# Antibody Fv variants against ribosomal protein bS6

The target is small ribosomal subunit protein bS6 from a candidate division WOR-3 bacterium.

Target sequence: MRNYEMVVILDTALADTDRDSLIGKLKNIIEKKGKLQAMEIWGKRELAYEINHRKEGFYVIFNFEAPPETINELKQEIRMNKSYLRELIVRK

Starting Fv, with heavy chain (HC) and light chain (LC) each numbered sequentially: VH: EVQLVESGGGLVQPGGSLRLSCAASGFTVFIYPIHWVRQAPGKGLEWVASITPLLGEISYADSVKGRFTISADTSKNTAYLQMNSLRAEDTAVYYCARESYPSGSYSSDHVSIGMLYWGQGTLVTVSS VL: DIQMTQSPSSLSASVGDRVTITCRASQSISSYLAWYQQKPGKAPKLLIYSASSLLSGVPSRFSGSRSGTDFTLTISSLQPEDFATYYCQQYYSSRYTFGQGTKVEIK

Co-folded model of the target and the binder:
């Protein structure tokens, strides 16, 4: 079990319910073998540079504890859905 | 536990330079907005500068623009305030602080809790 | 920059008194306003964010409100530990500004 910070940038074109569903999927992956400690909603922000012709993204920060296999599951989920513009996972 | 520890304060002559450090623990400096806020003896709070490396954002107060430079070193988990061309009115206790954001599923934009975490400050005295 | 005008600059009050501090913004800042408490020799402490949202762990005797560009911090029944200086701060613009502070002293 290790402590992580994960930044996820979501497509701002998503409806609120779809965005909440994607966030919920990430929470479920974390809590399968780990524990979500905090989730911070930064909301819509201008990107440092364009991603897929987007100038904005919806930022969510996850603070969690999990085994390493959870990181691979998170990365796989994020890669499978184009509504995730970017992710960054840092071990604390 | 989130902690911020300032260092690098001291006595300096007008026109001199100092570099302040804000060592962070319990979070990654790259991710969160870090601010410098100063307080002259017997005076109120004055915001000085901010950096949010994740967003590529830096801002300065007019009173320090062109003289002060804020930066972050992710490998040391530390933010810096380089102060050049110091003046007597720069005499203050310098705090670093970190913003935070509400937890839970919110759909509102630009929601901040404000500067939730503060260091204990470091004194800078600019005097002949 | 957005000017924050705080009043009064100081006040004297007794334990149990209702205390009201006001802060006026020079332009609309929506609800992007925080209130801080500071005691001598200490860093400021966040009390209220988004004009009226009470930070977890802050006593319920503290409350905040907004009317247009006028913001109010209220302490419903002043306690001995509440004697301090209070600051409002806008975070609407990328260049943050504080009010000049209100010192709350024991009568």
């Amino acid at each position: 079990m290790r402590n992580y910070e994960m930044v996820v940038i979501l497509d701002t074109a998503l409806a609120d319910t779809d965005r909440d569903s994607l966030i919920g999927k990430l929470k479920n992956i974390i809590e399968k073998k780990g524990k979500l400690q905090a989730m911070e909603i930064w909301g819509k922000r201008e990107l440092a540079y364009e991603i897929n012709h987007r100038k904005e993204g919806f930022y969510v920060i996850f603070n969690f504890e999990a085994p390493p296999e959870t990181i691979n599951e998170l990365k796989q989920e994020i890669r499978m859905n184009k509504s995730y513009l970017r992710e960054l996972i840092v071990r604390k | 536990e989130v902690q911020l520890v300032e260092s690098g304060g001291g006595l300096v002559q007008p026109g001199g330079s100092l570099r302040l450090s804000c060592a962070a623990s319990g979070f990654t400096v790259f991710i969160y907005p870090i601010h410098w806020v100063r307080q002259a003896p017997g005076k109120g709070l004055e915001w000085v500068a901010s950096i949010t490396p994740l967003l590529g954002e830096i801002s300065y107060a007019d009173s320090v623009k062109g003289r002060f430079t804020i930066s972050a070193d992710t490998s040391k988990n530390t933010a810096y305030l380089q102060m050049n061309s110091l003046r007597a009115e720069d005499t203050a206790v310098y705090y670093c602080a970190r913003e935070s954001y509400p937890s839970g599923s919110y759909s509102s934009d630009h929601v901040s809790i404000g500067m939730l975490y503060w260091g204990q400050g470091t004194l800078v005295t600019v005097s002949s | 920059d957005i000017q924050m005008t705080q009043s009064p600059s100081s006040l004297s009050a007794s334990v149990g008194d209702r205390v009201t501090i006001t802060c006026r913004a020079s332009q609309s800042i929506s609800s992007y306003l925080a209130w801080y408490q500071q005691k001598p020799g200490k860093a400021p402490k966040l009390l209220i964010y988004s004009a009226s949202s009470l930070l977890s762990g802050v006593p319920s005797r503290f409350s905040g409100s907004r009317s247009g560009t006028d913001f109010t911090l209220t302490i419903s029944s002043l306690q001995p530990e509440d004697f301090a200086t209070y600051y409002c701060q806008q975070y609407y613009s990328s260049r943050y500004t504080f009010g000049q502070g209100t010192k709350v002293e024991i009568k």

All structures and binding outcomes described here come from computational prediction, and none has been measured.

## HC V111->N

HC V111, in CDR-H3, only grazes target strand residues I41 and W42. Replacing it with asparagine is predicted to stabilize the complex greatly, and this variant becomes the template. N111 forms a backbone-to-backbone hydrogen bond with W42, and HC S108 gains another with target K44, although HC D109 stops packing against K44. Asparagine probably lets the loop align its main chain with the target strand.

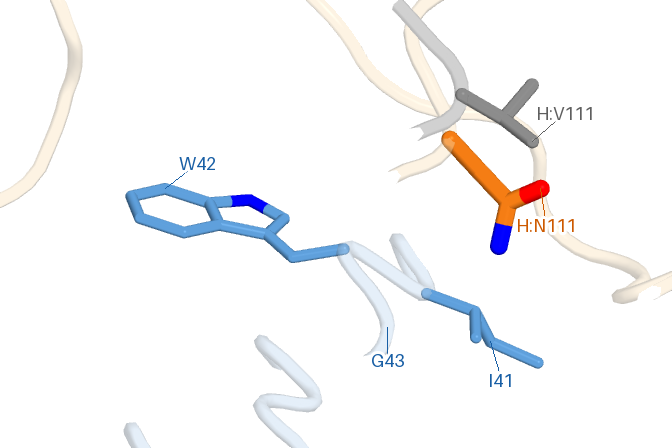
HC V111->N beside target I41, W42 and G43, with the old side chain gray, the new one orange and the target blue. In every panel, a dashed line is a polar contact in that particular model; a bond that most other predictions lack is treated as absent in the text.

## HC F30->I, L55->V and S103->F

In the template, HC F30 rests against target L88, HC L55 contacts target W42, R45 and Y59, and HC S103 brushes target M39 and I41. The predicted effect is strongly negative. The variant cannot be placed reliably on the target. Shrinking two hydrophobic contacts may be responsible, as may the added bulk at 103.

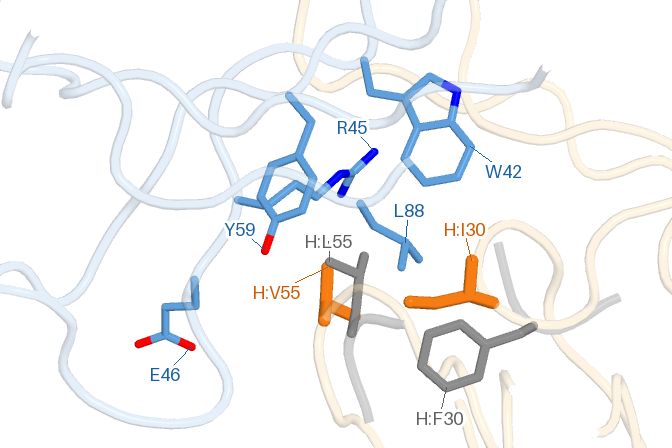
HC L55->V and F30->I, with target W42, R45, Y59 and L88.

## HC Y32->K, L54->K and Y101->W

HC Y32 hydrogen-bonds to target E40 and N63, HC L54 lies against target V7, W42 and Y59, and HC Y101 hydrogen-bonds to target E40 and R45 while contacting W42. Predicted affinity decreases. K32 forms salt bridges with target E5 and E40, but K54 moves to target V90, W101 retains only W42 packing, and HC T28 loses its bonds to E5. The new charge pairs apparently cannot repay the lost packing and hydrogen bonds.

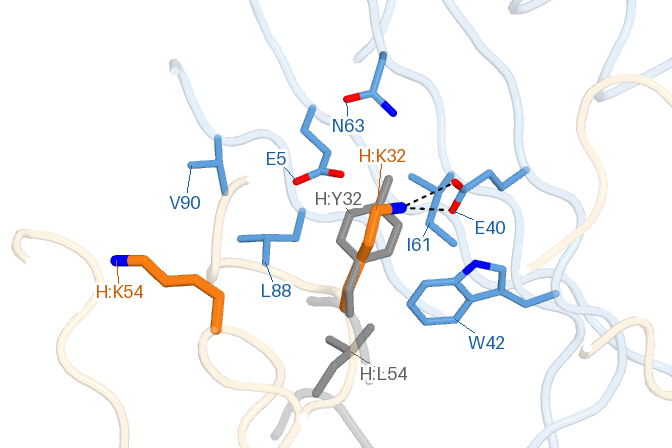
HC Y32->K and L54->K, with target E5, E40, W42, N63 and V90.

## HC F27->L, I31->H and G104->A

HC I31 sits against target E5 and V7, while HC F27 and G104 only skim target E5 and I41, respectively. Together the mutations are predicted to destabilize the complex severely, leaving no trustworthy binding mode. A polar histidine may suit the surface around V7 poorly, but its effect cannot be separated from the others.

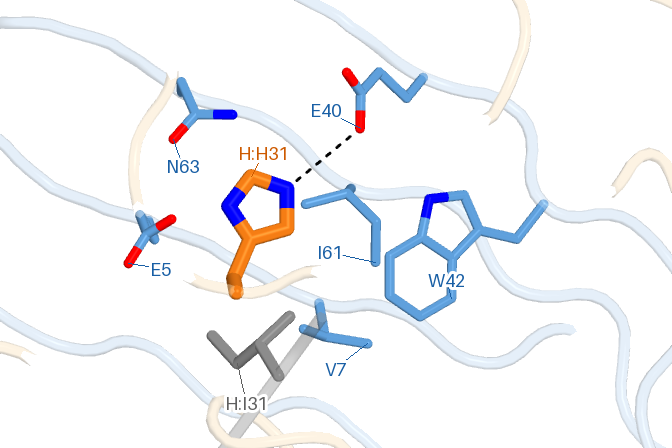
HC I31->H, with target E5, V7, W42 and I61.

## HC F30->L, S108->G and H110->D

HC F30 contacts target L88, HC S108 pairs its backbone with target K44, and HC H110 packs and hydrogen-bonds with target R45. The predicted effect is negative. The L88 and K44 contacts survive and D110 forms a salt bridge with R45, but HC L54 loses target W42. Reduced packing or a more flexible loop could outweigh the salt bridge.

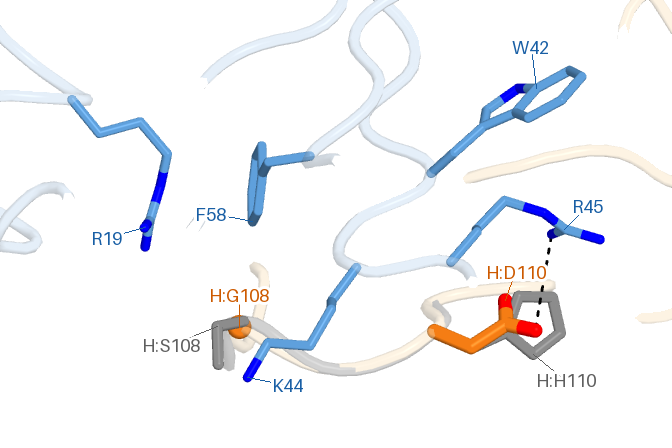
HC S108->G and H110->D, with target W42, K44 and R45.

## HC S103->D

HC S103 has only marginal contact with target M39 and I41. With aspartate here, predicted affinity is essentially unchanged, and the template stays. D103 settles against M39 but finds no charged partner, which may explain why it adds nothing evident.

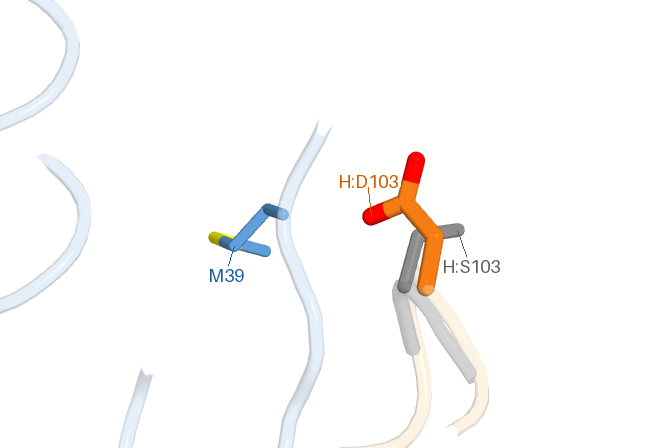
HC S103->D beside target M39.

## HC L54->R, G104->Y and S108->A

HC L54 covers target V7, W42 and Y59, HC G104 lies at the fringe of target I41, and HC S108 shares a backbone hydrogen bond with target K44. Predicted affinity decreases sharply, and the docking becomes uncertain. Arginine on a hydrophobic patch is a plausible cause, though tyrosine could also crowd CDR-H3.

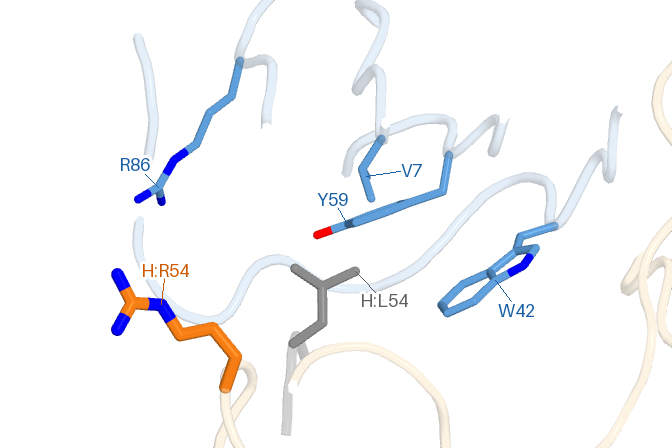
HC L54->R laid onto the template's pose, with target V7, W42, Y59 and R86.

## HC S108->F and H110->N

HC S108 holds target K44 through the backbone, and HC H110 engages target R45. This pair is predicted to stabilize the complex, and both mutations enter the template. F108 keeps the backbone bond and adds packing against target T12, R19, K44 and F58, while N110 preserves the R45 contacts. HC D109 gains a salt bridge with K44, and HC N111 another hydrogen bond to the target W42 backbone. The ring filling an unused surface is a likely explanation, although neither mutation is tested alone.

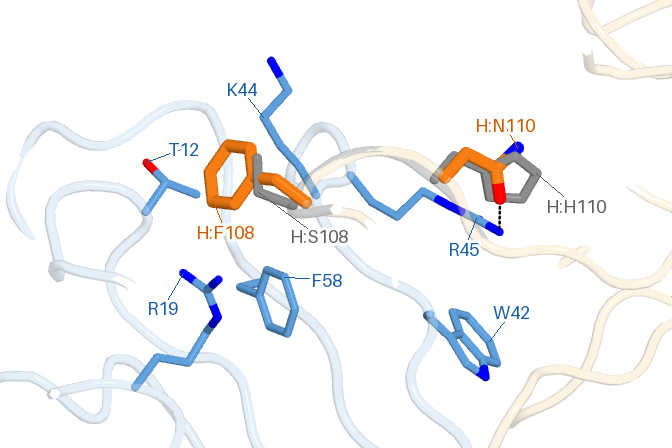
HC S108->F and H110->N, with target T12, R19, K44, R45 and F58.

## HC Y106->W

HC Y106 hydrogen-bonds to target R19 and D20 and leans on target I41 and F58. Tryptophan is predicted to destabilize the complex. It keeps the packing but loses both hydrogen bonds, and HC N111 loses its added bond to target W42. The larger ring, which lacks a hydroxyl, may disturb the seating of the loop.

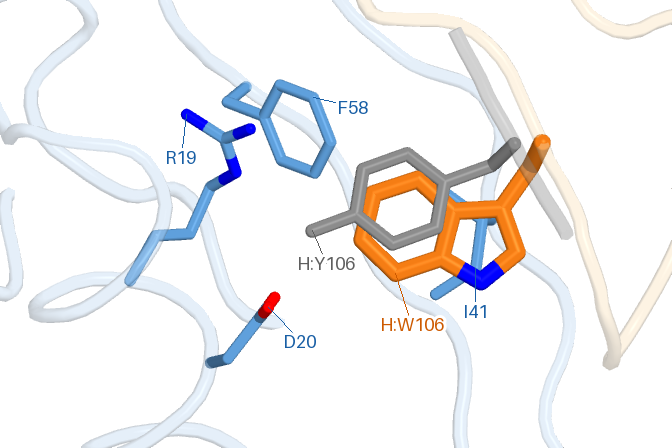
HC Y106->W, with target R19, D20, I41 and F58.

## HC I31->V, T52->I and L54->E

HC I31 contacts target E5, V7 and I61, HC T52 touches target W42, and HC L54 spans V7, W42 and Y59. The predicted effect is strongly negative. The Fv shifts: V31 loses V7 and I61, I52 hardly reaches W42, and E54 moves to target L88 and V90. As with lysine and arginine, a charge at 54 seems ill suited to the hydrophobic patch, but it again comes with other mutations.

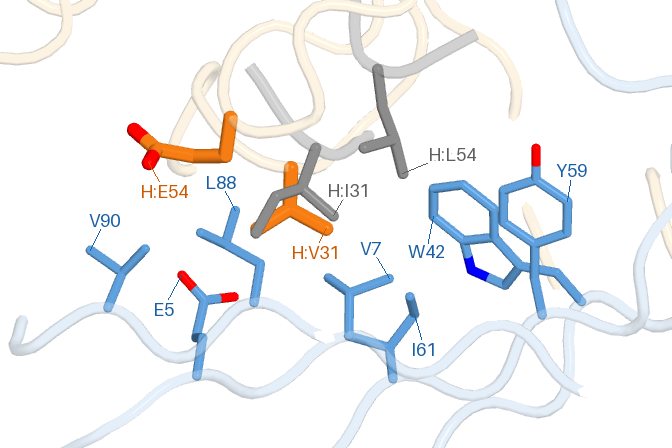
HC I31->V and L54->E, with target V7, W42, Y59, I61, L88 and V90.

## HC S103->L and F108->V

HC S103 now rests against target M39, and HC F108 reaches target T12, R19, K44 and F58. Predicted affinity decreases steeply. L103 contacts target E40 instead, V108 no longer reaches T12 or R19, and the salt bridge from HC D109 to K44 disappears. This fits a need for a large ring at 108, though leucine at 103 may share the blame.

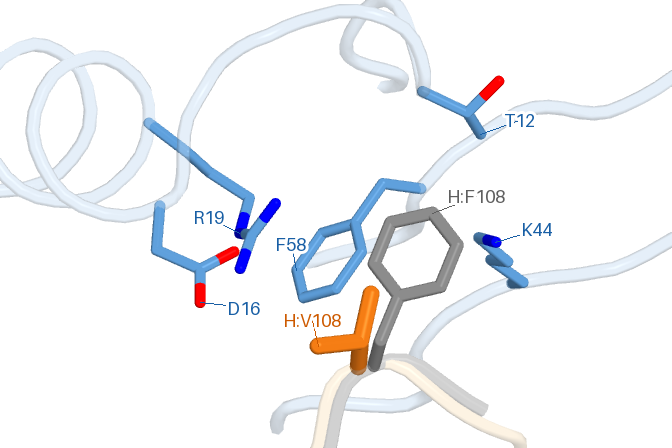
HC F108->V, with target T12, R19, K44 and F58.

## HC S100->D

HC S100 hydrogen-bonds to target E40. This single mutation is predicted to destabilize the complex heavily, and no dependable arrangement emerges. Aspartate would put a negative charge next to the glutamate, so repulsion is the likely cause.

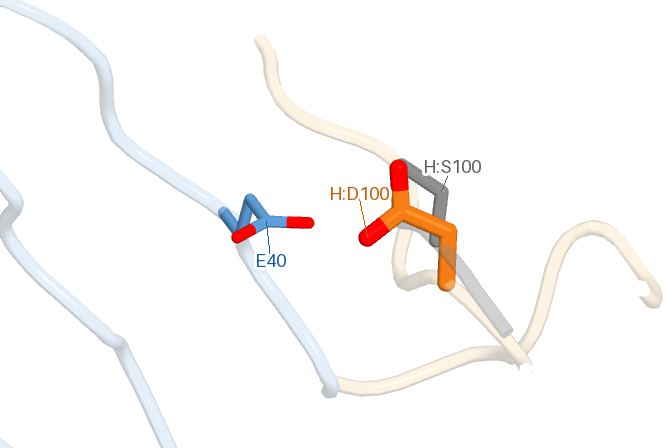
HC S100->D laid onto the template's pose, beside target E40.

## HC Y32->K, L55->I and Y106->I

HC Y32 bonds to target E40 and N63, HC L55 lies against target W42 and Y59, and HC Y106 links target R19 and D20 with I41 and F58. Predicted affinity decreases drastically, and the Fv's position is unresolved. Removing two tyrosines that supply both packing and hydrogen bonds probably costs too much, but the individual contributions are unknown.

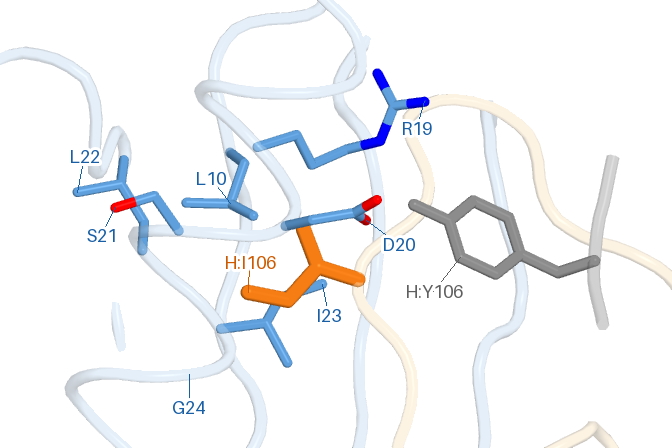
HC Y106->I laid onto the template's pose, with target R19, D20 and I23.

## HC Y101->L

HC Y101 packs against target E40 and W42 and has a backbone hydrogen bond with E40. The predicted effect of leucine is large and negative. L101 touches the same residues, but the hydrogen bond goes, HC L54 loses W42, and HC Y106 and N110 lose bonds to target R19 and R45, respectively. A new salt bridge between HC E57 and R45 does not compensate. The tyrosine appears to organize the surrounding interface.

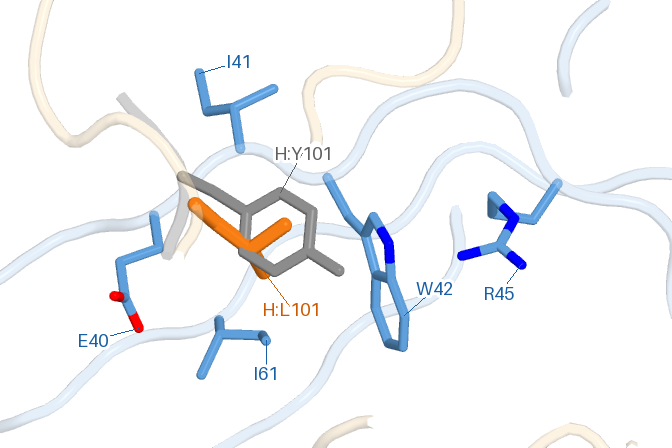
HC Y101->L, with target E40, I41, W42 and R45.

## HC T52->S, S103->D and G104->N

HC T52 contacts target W42, HC S103 contacts target M39, and HC G104 just brushes target I41. Predicted affinity increases, and all three mutations join the template. S52 has no persistent target contact, while D103 and N104 keep their predecessors' partners. HC Y101 gains packing with I41, yet HC S100 loses its hydrogen bond to target E40, and HC Y106 loses those to R19 and D20. These contacts do not explain the gain. S103->D alone is neutral in an earlier template, so the other mutations or the combination may matter.

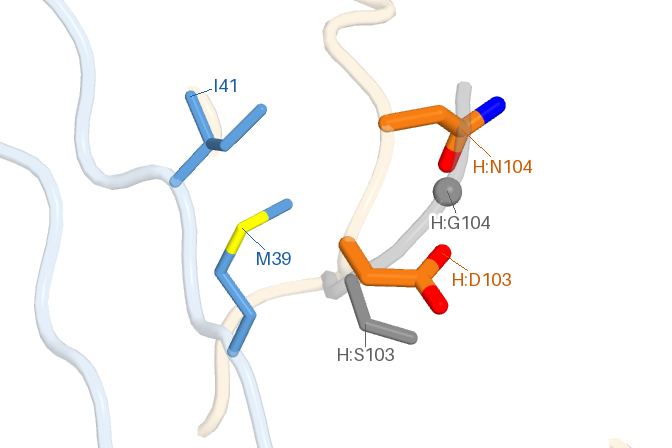
HC S103->D and G104->N, with target M39 and I41.

## The resulting design

The best design carries HC T52->S, S103->D, G104->N, S108->F, H110->N and V111->N. Its predicted affinity is far above that of the starting Fv, and its interface is modelled with confidence.

Final sequence: VH: EVQLVESGGGLVQPGGSLRLSCAASGFTVFIYPIHWVRQAPGKGLEWVASISPLLGEISYADSVKGRFTISADTSKNTAYLQMNSLRAEDTAVYYCARESYPDNSYSFDNNSIGMLYWGQGTLVTVSS VL: DIQMTQSPSSLSASVGDRVTITCRASQSISSYLAWYQQKPGKAPKLLIYSASSLLSGVPSRFSGSRSGTDFTLTISSLQPEDFATYYCQQYYSSRYTFGQGTKVEIK

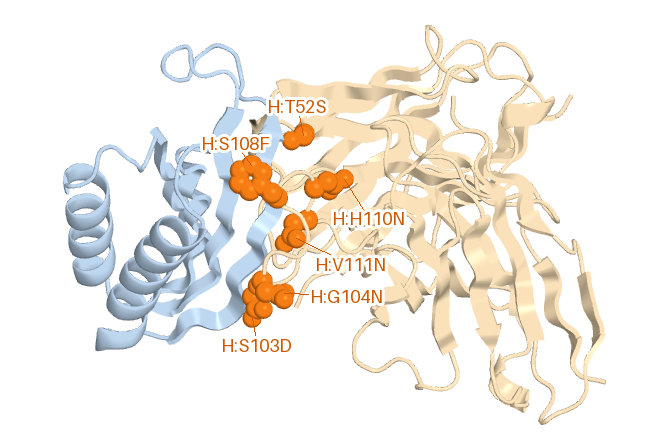
The final complex, with the target pale blue, the Fv pale orange and side chains that differ from the start as orange spheres.

## What the target favors

The predictions favor an HC interface centered on target W42, with no evident LC contribution. CDR-H3 follows the target strand through backbone hydrogen bonds from HC Y101, P102, N111 and F108 to target E40, I41, W42 and K44, respectively. Asparagine at HC 111 and tyrosine at 101 and 106 have support from single mutations, although the Y106 hydrogen bonds are dispensable in the final design. A large ring at HC 108 appears to suit the surface around target F58.

Evidence from combined mutations favors hydrophobic side chains at HC F30, I31, L54 and L55, facing target L88, V7, W42 and Y59, and tyrosine at HC 32 for target E40 and N63. HC T28 hydrogen-bonds to target E5, while HC R98 and D109 pair with target E40 and K44. Small polar residues are tolerated at HC 52, 103 and 104.

The predictions argue against an acid at HC 100, a charge at 54 and large hydrophobic residues at 103, the last two seen only in combinations. They also discourage trading established packing and hydrogen bonds for a new salt bridge.